Nanobody variants against a conjugative transposon protein

A tyrosine on a beta strand, with aspartates and glutamates for neighbours, marked the site on our target, a conjugative transposon protein from Bacillota. The binder was a nanobody, and each round applied mutations to the best version so far, the working design. All structures and outcomes here came from computation, and none was checked by experiment.

Target sequence, possibly a single domain: MELKYVVPNMEKTFGNLEYAGEGNIEQRRVNGRNTILSRSYNLYSDIQRADDIIVILPVEAGEKHFEVEKRVKLINSRITAEGYKIGNRGFTNYILHADDMIEA

Starting nanobody: QVQLVETGGGLVQPGGSLRLSCTASGFTFKNHMMHWVRQAPGKGLEWLSGIRPKGKRIFYADSVKGRFTISRDNAKNTLYLQMNSLQPDDTAVYFCAKKVRKSDRPGDFYWGQGTQVTVSS

In silico complex, binder last:
Amino acid sequence: MELKYVVPNMEKTFGNLEYAGEGNIEQRRVNGRNTILSRSYNLYSDIQRADDIIVILPVEAGEKHFEVEKRVKLINSRITAEGYKIGNRGFTNYILHADDMIEA
Amino acid sequence: QVQLVETGGGLVQPGGSLRLSCTASGFTFKNHMMHWVRQAPGKGLEWLSGIRPKGKRIFYADSVKGRFTISRDNAKNTLYLQMNSLQPDDTAVYFCAKKVRKSDRPGDFYWGQGTQVTVSS
Repeated sequence: MELKYVVPNMEKTFGNLEYAGEGNIEQRRVNGRNTILSRSYNLYSDIQRADDIIVILPVEAGEKHFEVEKRVKLINSRITAEGYKIGNRGFTNYILHADDMIEA
Repeated sequence: QVQLVETGGGLVQPGGSLRLSCTASGFTFKNHMMHWVRQAPGKGLEWLSGIRPKGKRIFYADSVKGRFTISRDNAKNTLYLQMNSLQPDDTAVYFCAKKVRKSDRPGDFYWGQGTQVTVSS
């Protein structure tokens, strides 16, 4: 069985989330213009305390602007897995996605 | 370039205290969560403490809670760690750390050269 994603218990996994700044913008050049595919943002978690959490939002969510440490919540969060390598060893990166991010 | 310079380490007797400092440059210090980590001889990195940008949210590993105090001075771009009741198990190189956000490796930190803390019994 192949799993496409999991829906996490957000409260138990991340606790309270706070805005930590803009991340990367994924884009592609089409017909001489850049087309935005998605936007990522950094978050702080009360439970994942040693990490900056990255969330990816679709372009439909729009551009997000919050003050750093503003309490936020994610709409329809899900986690996907992506493989990567360090040297010859394979590892798994877990990617957090949401439909939107709003003030909590 | 991100630069973190740790100072304040040294040799101390069990039960003693030290205060570590970390001077930061090359990024907007006041906008970033900062961390202390350590590496004891023959061991991996151990996360000790974190402090959010405004200094209001503070976190400690269980191994140091109650003995260590993290603080920051955003006007001086300086992070601190007050270490009390030091024991031989606290012997390590201590690093001030900032999370890398554009890395091809999850969990990467920027850190400095570190400062040696030796607690001898």

Numbering ran sequentially along each chain, not by an antibody scheme. Residues below belong to the nanobody unless marked as the target's.

Round 1. We began with His35Leu/Pro53Asn/Arg101Gln. In CDR1, His35 rested on target Ala50, and in CDR2, Pro53 lay against target Tyr44, Val68 and Glu69. Arg101, in CDR3, formed a salt bridge with target Asp52 and hydrogen bonds to the target's Tyr44 and Ala20 backbone. The combination was predicted to weaken binding greatly. No reliable pose emerged, so the damage could not be traced to any one position.

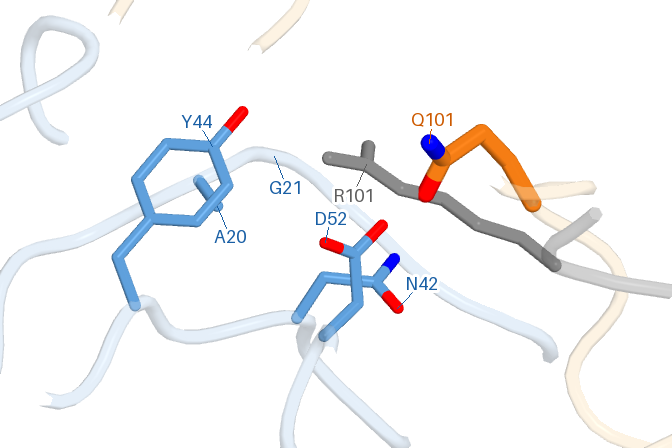
Arg101Gln laid onto the earlier pose, with the old side chain gray, the new one orange, and target residues including Tyr44 and Asp52 blue. These views use one predicted model apiece and draw its polar contacts as dashes; the discussion ignores those that don't recur across predictions.

Round 2. Next came Arg52Pro/Arg101Asp. Arg52, in CDR2, paired with target Glu18 and Asp46 and leaned on target Tyr44, while Arg101 paired with target Asp52. This variant came out far behind in the prediction and could not be placed with confidence. Removing both positive charges and setting a carboxylate beside an aspartate probably suited this acidic surface poorly.

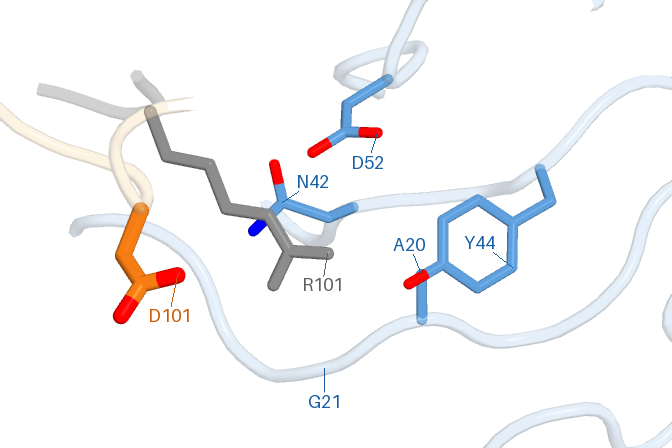
Arg101Asp laid onto the earlier pose, near target Asn42, Tyr44 and Asp52.

Round 3. Arg52Tyr/Arg105Tyr put aromatic rings in place of the arginine facing target Glu18 and a CDR3 arginine lying against target Ile86. The pair was computed to be strongly unfavorable. Lost charge pairing was a plausible cause, though there was no dependable pose to check. The starting nanobody remained the working design.

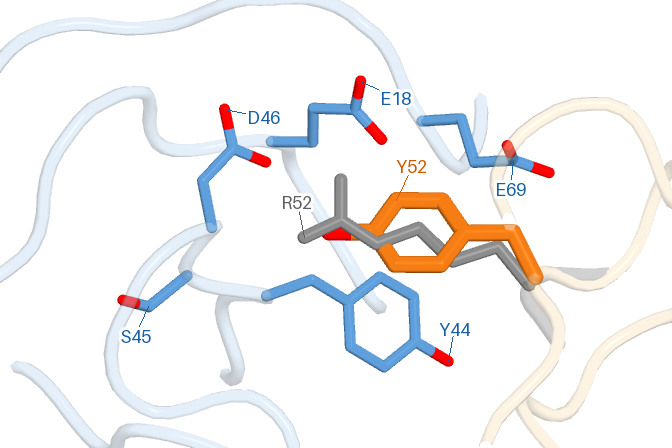
Arg52Tyr laid onto the earlier pose, beside target Glu18, Tyr44 and Asp46.

Round 4. Lys99Arg changed a CDR3 lysine that formed a salt bridge with target Asp51 and touched target Asp52. It was predicted to strengthen binding and entered the working design. Arginine kept those interactions and added a hydrogen bond to the backbone of target Ala50. With the charge unchanged, the benefit likely came from its longer reach and broad, hydrogen-bonding guanidinium group.

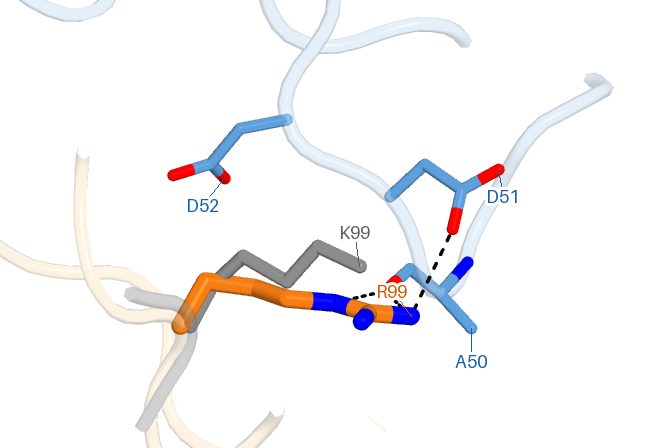
Lys99Arg with target Ala50, Asp51 and Asp52.

Round 5. Lys54Ser/Asp104Tyr/Gly107Leu spanned CDR2 and CDR3. Lys54 and Asp104 hydrogen-bonded through their backbones to target Glu69 and Asn93, respectively, while Gly107 had no lasting contact. The set came out ahead in the prediction and was carried forward. Ser54 kept the backbone bond and added a side-chain bond to target Glu69, Tyr104 settled against target Ile54, Asn93 and Ile95, and Leu107 grazed target Ala50 and Asp51. Covering the isoleucines with a ring plausibly helped, although no mutation was tested alone.

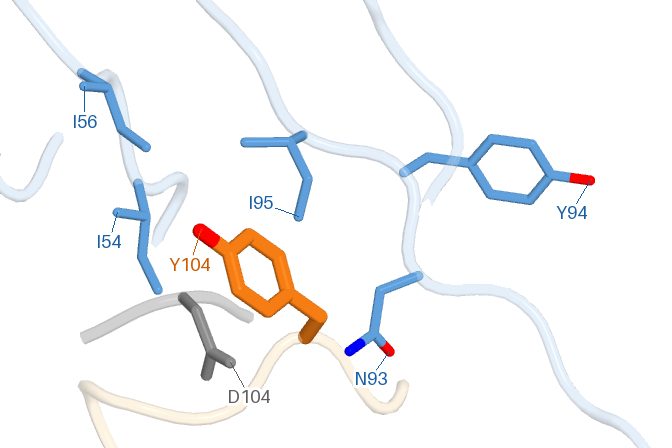
Asp104Tyr near target Ile54, Asn93 and Ile95, with the old binder laid onto the new pose.

Round 6. Arg105Gly/Phe109Tyr altered CDR3 residues at the rim, where Arg105 brushed target Asp51, Tyr84 and Ile86, and Phe109 just reached target Ala50. Together they were predicted to diminish binding and were dropped. Tyr109 gained a hydrogen bond to the backbone of target Ala50, but Tyr104 slipped off target Ile54. Glycine may have loosened the loop.

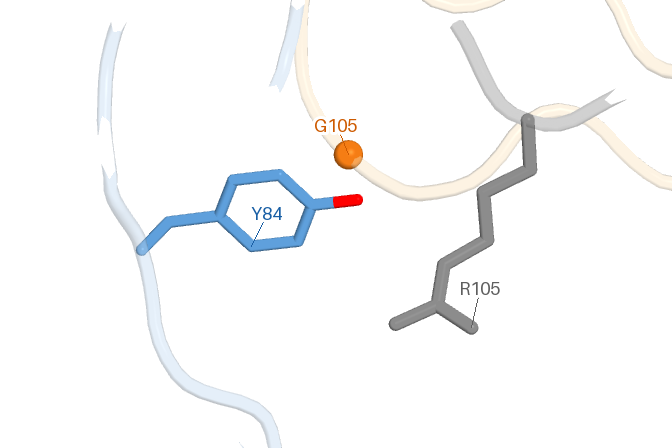
Arg105Gly near target Tyr84, with the old binder laid onto the new pose.

Round 7. Then came Arg52Tyr/Ser54Arg/Phe109Tyr. Arg52 now paired with target Glu18 and lay against target Tyr44 and Glu69, Ser54 bonded to that same Glu69, and Phe109 skimmed target Ala50. The prediction put this variant far behind, without a trustworthy pose. A new arginine at 54 apparently could not stand in for the one removed at 52.

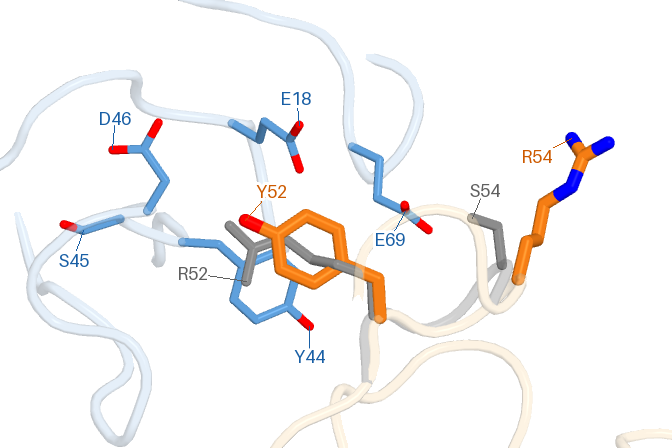
Arg52Tyr/Ser54Arg laid onto the earlier pose, with target Glu18, Tyr44 and Glu69.

Round 8. Arg99Lys/Arg101His/Lys102Gly changed the arginines paired with target Asp51 and Asp52, plus a CDR3 lysine hydrogen-bonded to target Asn24. The result was computed to be unfavorable and was set aside. Lys99 kept its salt bridge, Gly102 left target Asn24, and His101 offered target Asp52 a hydrogen bond in place of a salt bridge. Undoing round 4 and putting a shorter, mostly neutral residue at 101 probably both cost something.

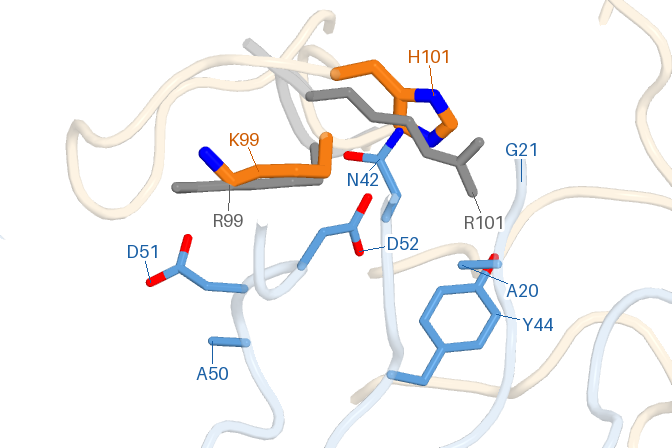
Arg99Lys/Arg101His with target Asn42, Asp51 and Asp52.

Round 9. His32Phe/Arg52Leu replaced a CDR1 histidine in glancing contact with target Tyr44 and the arginine paired with target Glu18. Binding was predicted to weaken sharply, and the complex had no well-defined arrangement. Leucine could offer a glutamate neither charge nor hydrogen bonds, a likely part of the explanation.

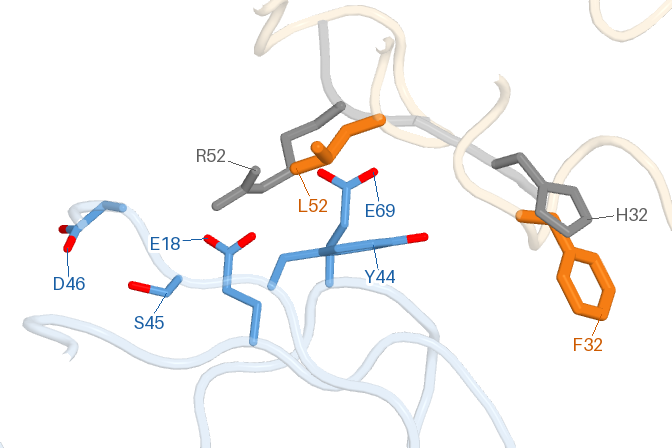
His32Phe/Arg52Leu with target Glu18, Tyr44 and Glu69.

Round 10. Arg101Met/Phe109Val exchanged the arginine lodged among target Ala20, Asn42, Tyr44 and Asp52, and the ring near target Ala50. This pair was computed to be highly unfavorable. Met101 still touched target Asn42 and Asp52 but made none of arginine's polar bonds, Val109 had no steady partner, and Tyr104 lost part of its packing. Filling the space at 101 seemed insufficient, though valine may have shared the blame.

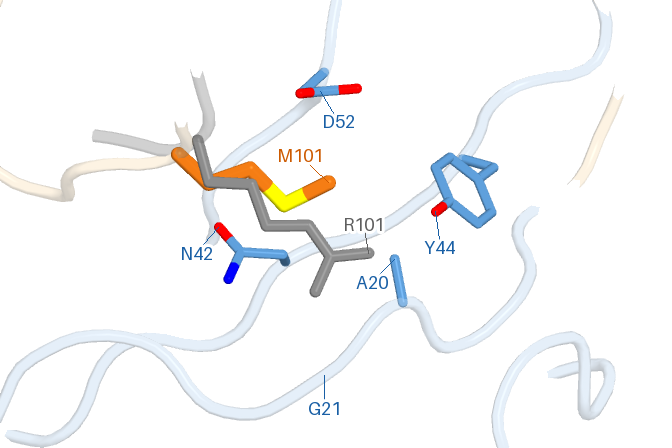
Arg101Met among target Ala20, Asn42, Tyr44 and Asp52.

Round 11. Lys102Gly/Phe109Tyr revisited the lysine bonded to target Asn24 and the phenylalanine at the edge of target Ala50. The pairing was predicted to boost binding and joined the working design. Gly102 only brushed target Asn42 and Ile54, while Tyr109 hydrogen-bonded to the backbone of target Ala50. The added hydroxyl was a plausible contributor, but the two effects were not separated. Both mutations had appeared in losing variants, where their companions probably masked any benefit.

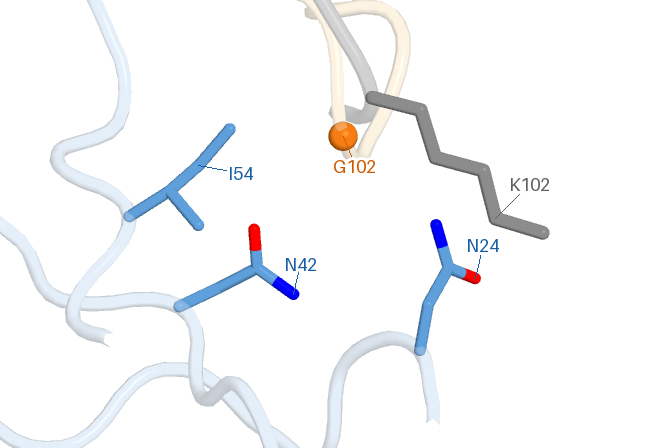
Lys102Gly with target Asn24, Asn42 and Ile54.

Round 12. Arg52Tyr/Tyr104Ser/Arg105Met changed a partner of target Glu18, the ring over target Ile54 and Ile95, and a lightly engaged rim residue. It came out far behind in the prediction. Tyr52 hydrogen-bonded to target Glu18, Ser104 did so to target Asn93, and Met105 stayed peripheral, while Arg101 lost its salt bridge. Neutral hydrogen bonds apparently made a poor trade for charge pairing and hydrophobic cover.

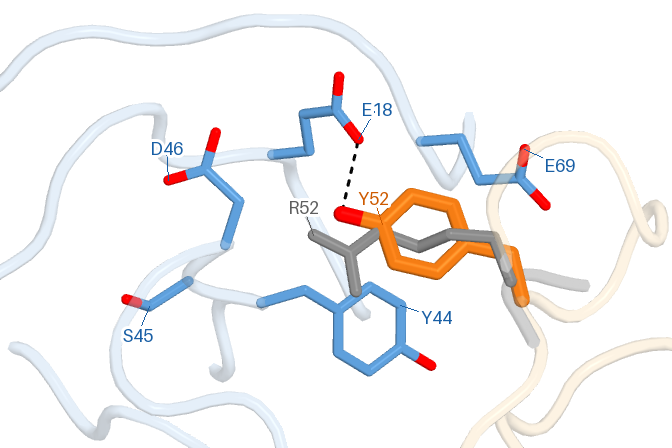
Arg52Tyr with target Glu18, Tyr44 and Glu69.

Round 13. His35Glu altered only the histidine resting on target Ala50. It was predicted to diminish binding severely. Glu35 made no stable contact, framework Trp47 came away from target Ala50, and Arg99 no longer lay against target Asp52. A carboxylate was probably costly to bury next to this acidic target loop.

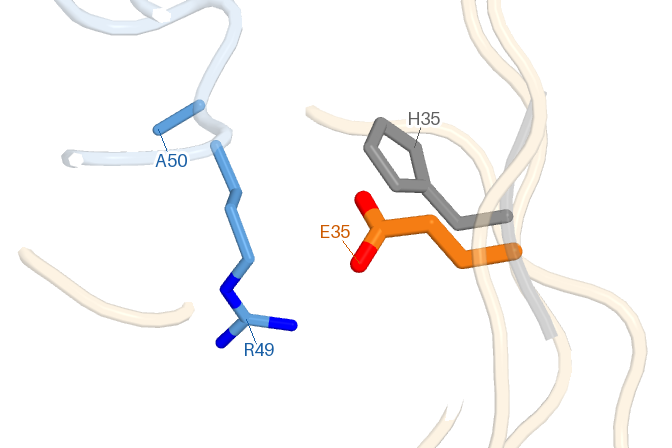
His35Glu beside target Arg49 and Ala50.

Round 14. In Phe29Leu/Met33Ile/Tyr104Gly, the CDR1 phenylalanine had no regular target contact, Met33 held target Tyr44 through packing and a backbone hydrogen bond, and Tyr104 covered the target's isoleucines. The trio was computed to be very unfavorable. With no convincing pose, the cause stayed open: losing the ring, disturbing CDR1, or both.

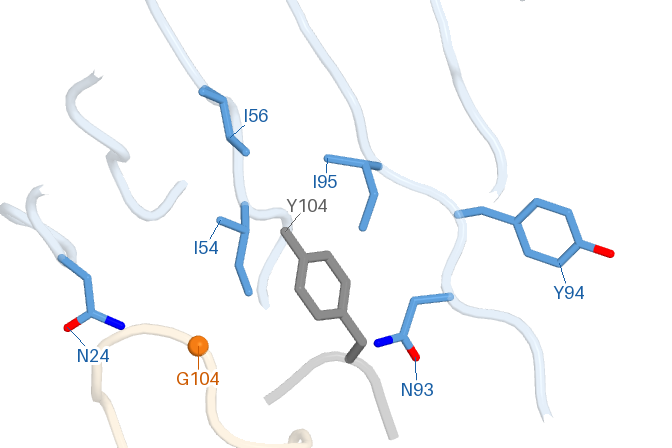
Tyr104Gly laid onto the earlier pose, near target Ile54, Asn93 and Ile95.

Round 15. Arg57Tyr/Leu107Glu replaced a CDR2 arginine bridging target Glu18 and Asp46, and a leucine whose backbone by now bonded to target Asp51. The mutations were predicted to weaken binding greatly. Tyr57 merely rested against target Glu18, and Glu107 found no lasting partner. Removing a positive charge and adding a negative one likely worked against the target's carboxylates.

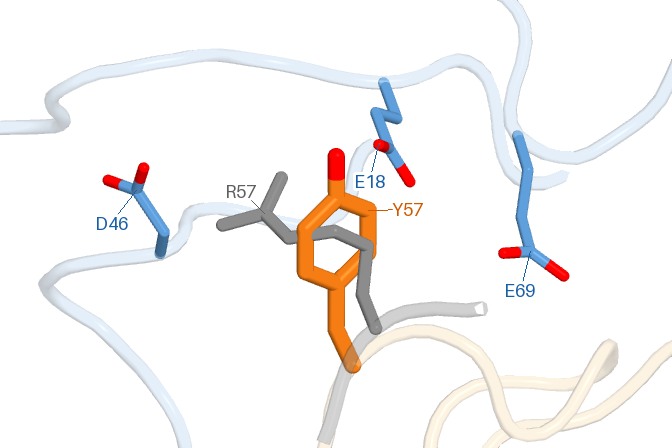
Arg57Tyr with target Glu18, Asp46 and Glu69.

Round 16. Leu107Tyr changed that same leucine, beside target Asp51, by itself. Predicted binding was essentially unchanged, and the working design kept leucine. Tyr107 made no consistent contact, suggesting that neither the leucine side chain nor its backbone bond mattered much.

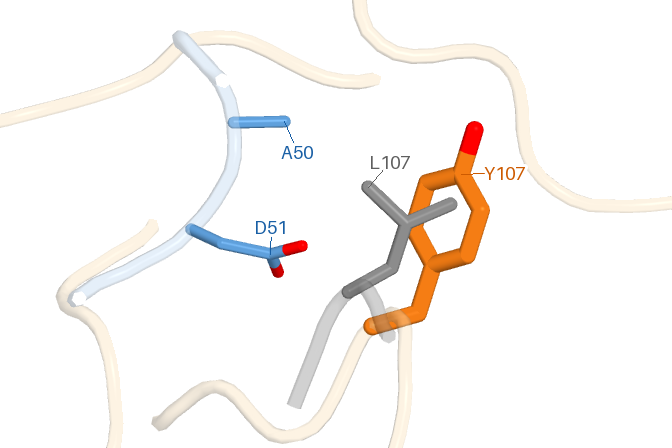
Leu107Tyr near target Ala50 and Asp51.

Round 17. Ser103Glu/Tyr104Phe involved a CDR3 serine grazing target Ile54 and the tyrosine on target Ile54, Asn93 and Ile95. In the prediction, the variant fell far behind. Glu103 scarcely reached target Asn24, and Phe104 lost steady contact despite keeping a ring. The hydroxyl may have mattered, or the new negative charge may have displaced the loop; the contacts could not tell these apart.

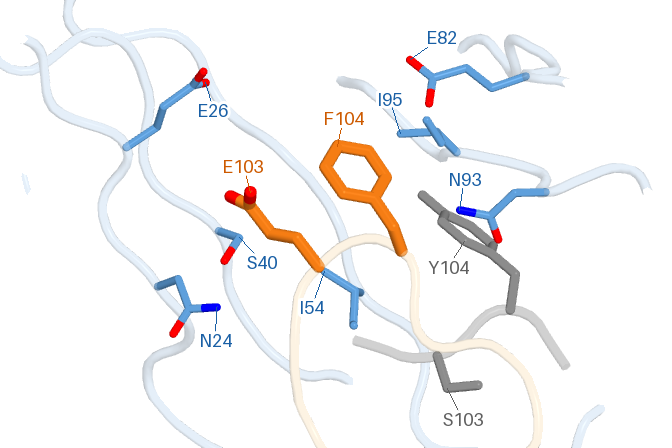
Ser103Glu/Tyr104Phe near target Asn24, Ile54, Asn93 and Ile95, with the old binder laid onto the new pose.

Round 18. Arg52His/Arg105Asn replaced the arginine set among target Glu18, Tyr44 and Glu69, and the one skimming target Asp51, Tyr84 and Ile86. It was predicted to diminish binding steeply. His52 managed only a hydrogen bond to target Glu18, and Asn105 disengaged. Histidine probably lacked both the reach and the dependable charge of arginine.

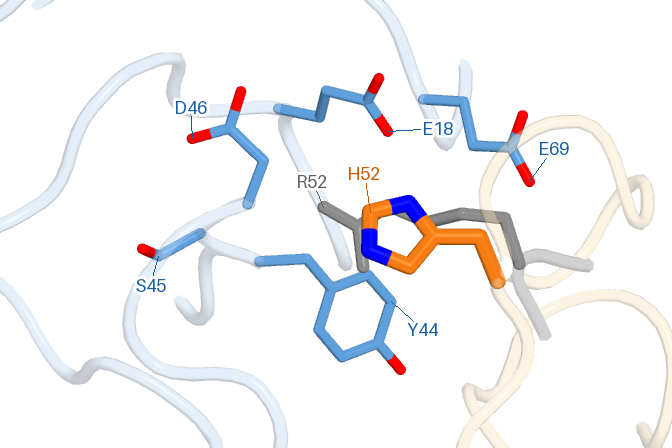
Arg52His with target Glu18, Tyr44 and Glu69.

The best design overall was therefore the one from round 11. It carried Lys54Ser/Lys99Arg/Lys102Gly/Asp104Tyr/Gly107Leu/Phe109Tyr and came out far ahead of the start in the prediction, with a confidently modelled interface.

Final nanobody: QVQLVETGGGLVQPGGSLRLSCTASGFTFKNHMMHWVRQAPGKGLEWLSGIRPSGKRIFYADSVKGRFTISRDNAKNTLYLQMNSLQPDDTAVYFCAKRVRGSYRPLDYYWGQGTQVTVSS

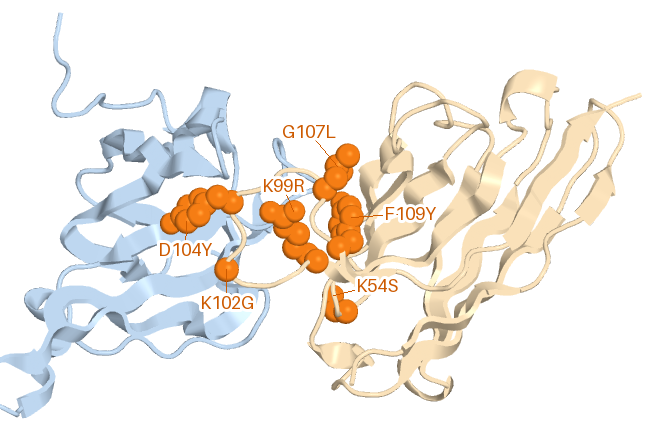
The whole final complex, with the target pale blue, the nanobody pale orange, and side chains that differ from the start as orange spheres.

So what did this target want? Above all, the predictions favored arginines facing its carboxylates: Arg52 at target Glu18, Arg57 at target Glu18 and Asp46, Arg99 at target Asp51, and Arg101 at target Asp52. Only the preference at 99 was isolated, but every variant that replaced any of these lost ground.

Around those charges, the favored designs kept Met33 and Pro53 against target Tyr44, and His35 and Trp47 against target Ala50. They also placed a tyrosine at 104 over target Ile54 and Ile95, and hydroxyl groups at 54 and 109 toward the target's Glu69 and Ala50 backbone, although those gains all came in combinations. Position 107 accepted leucine or tyrosine about equally. The predictions argued against trading the four arginines for neutral residues, shrinking residue 104, or adding acidic side chains near this already acidic site, most clearly at position 35.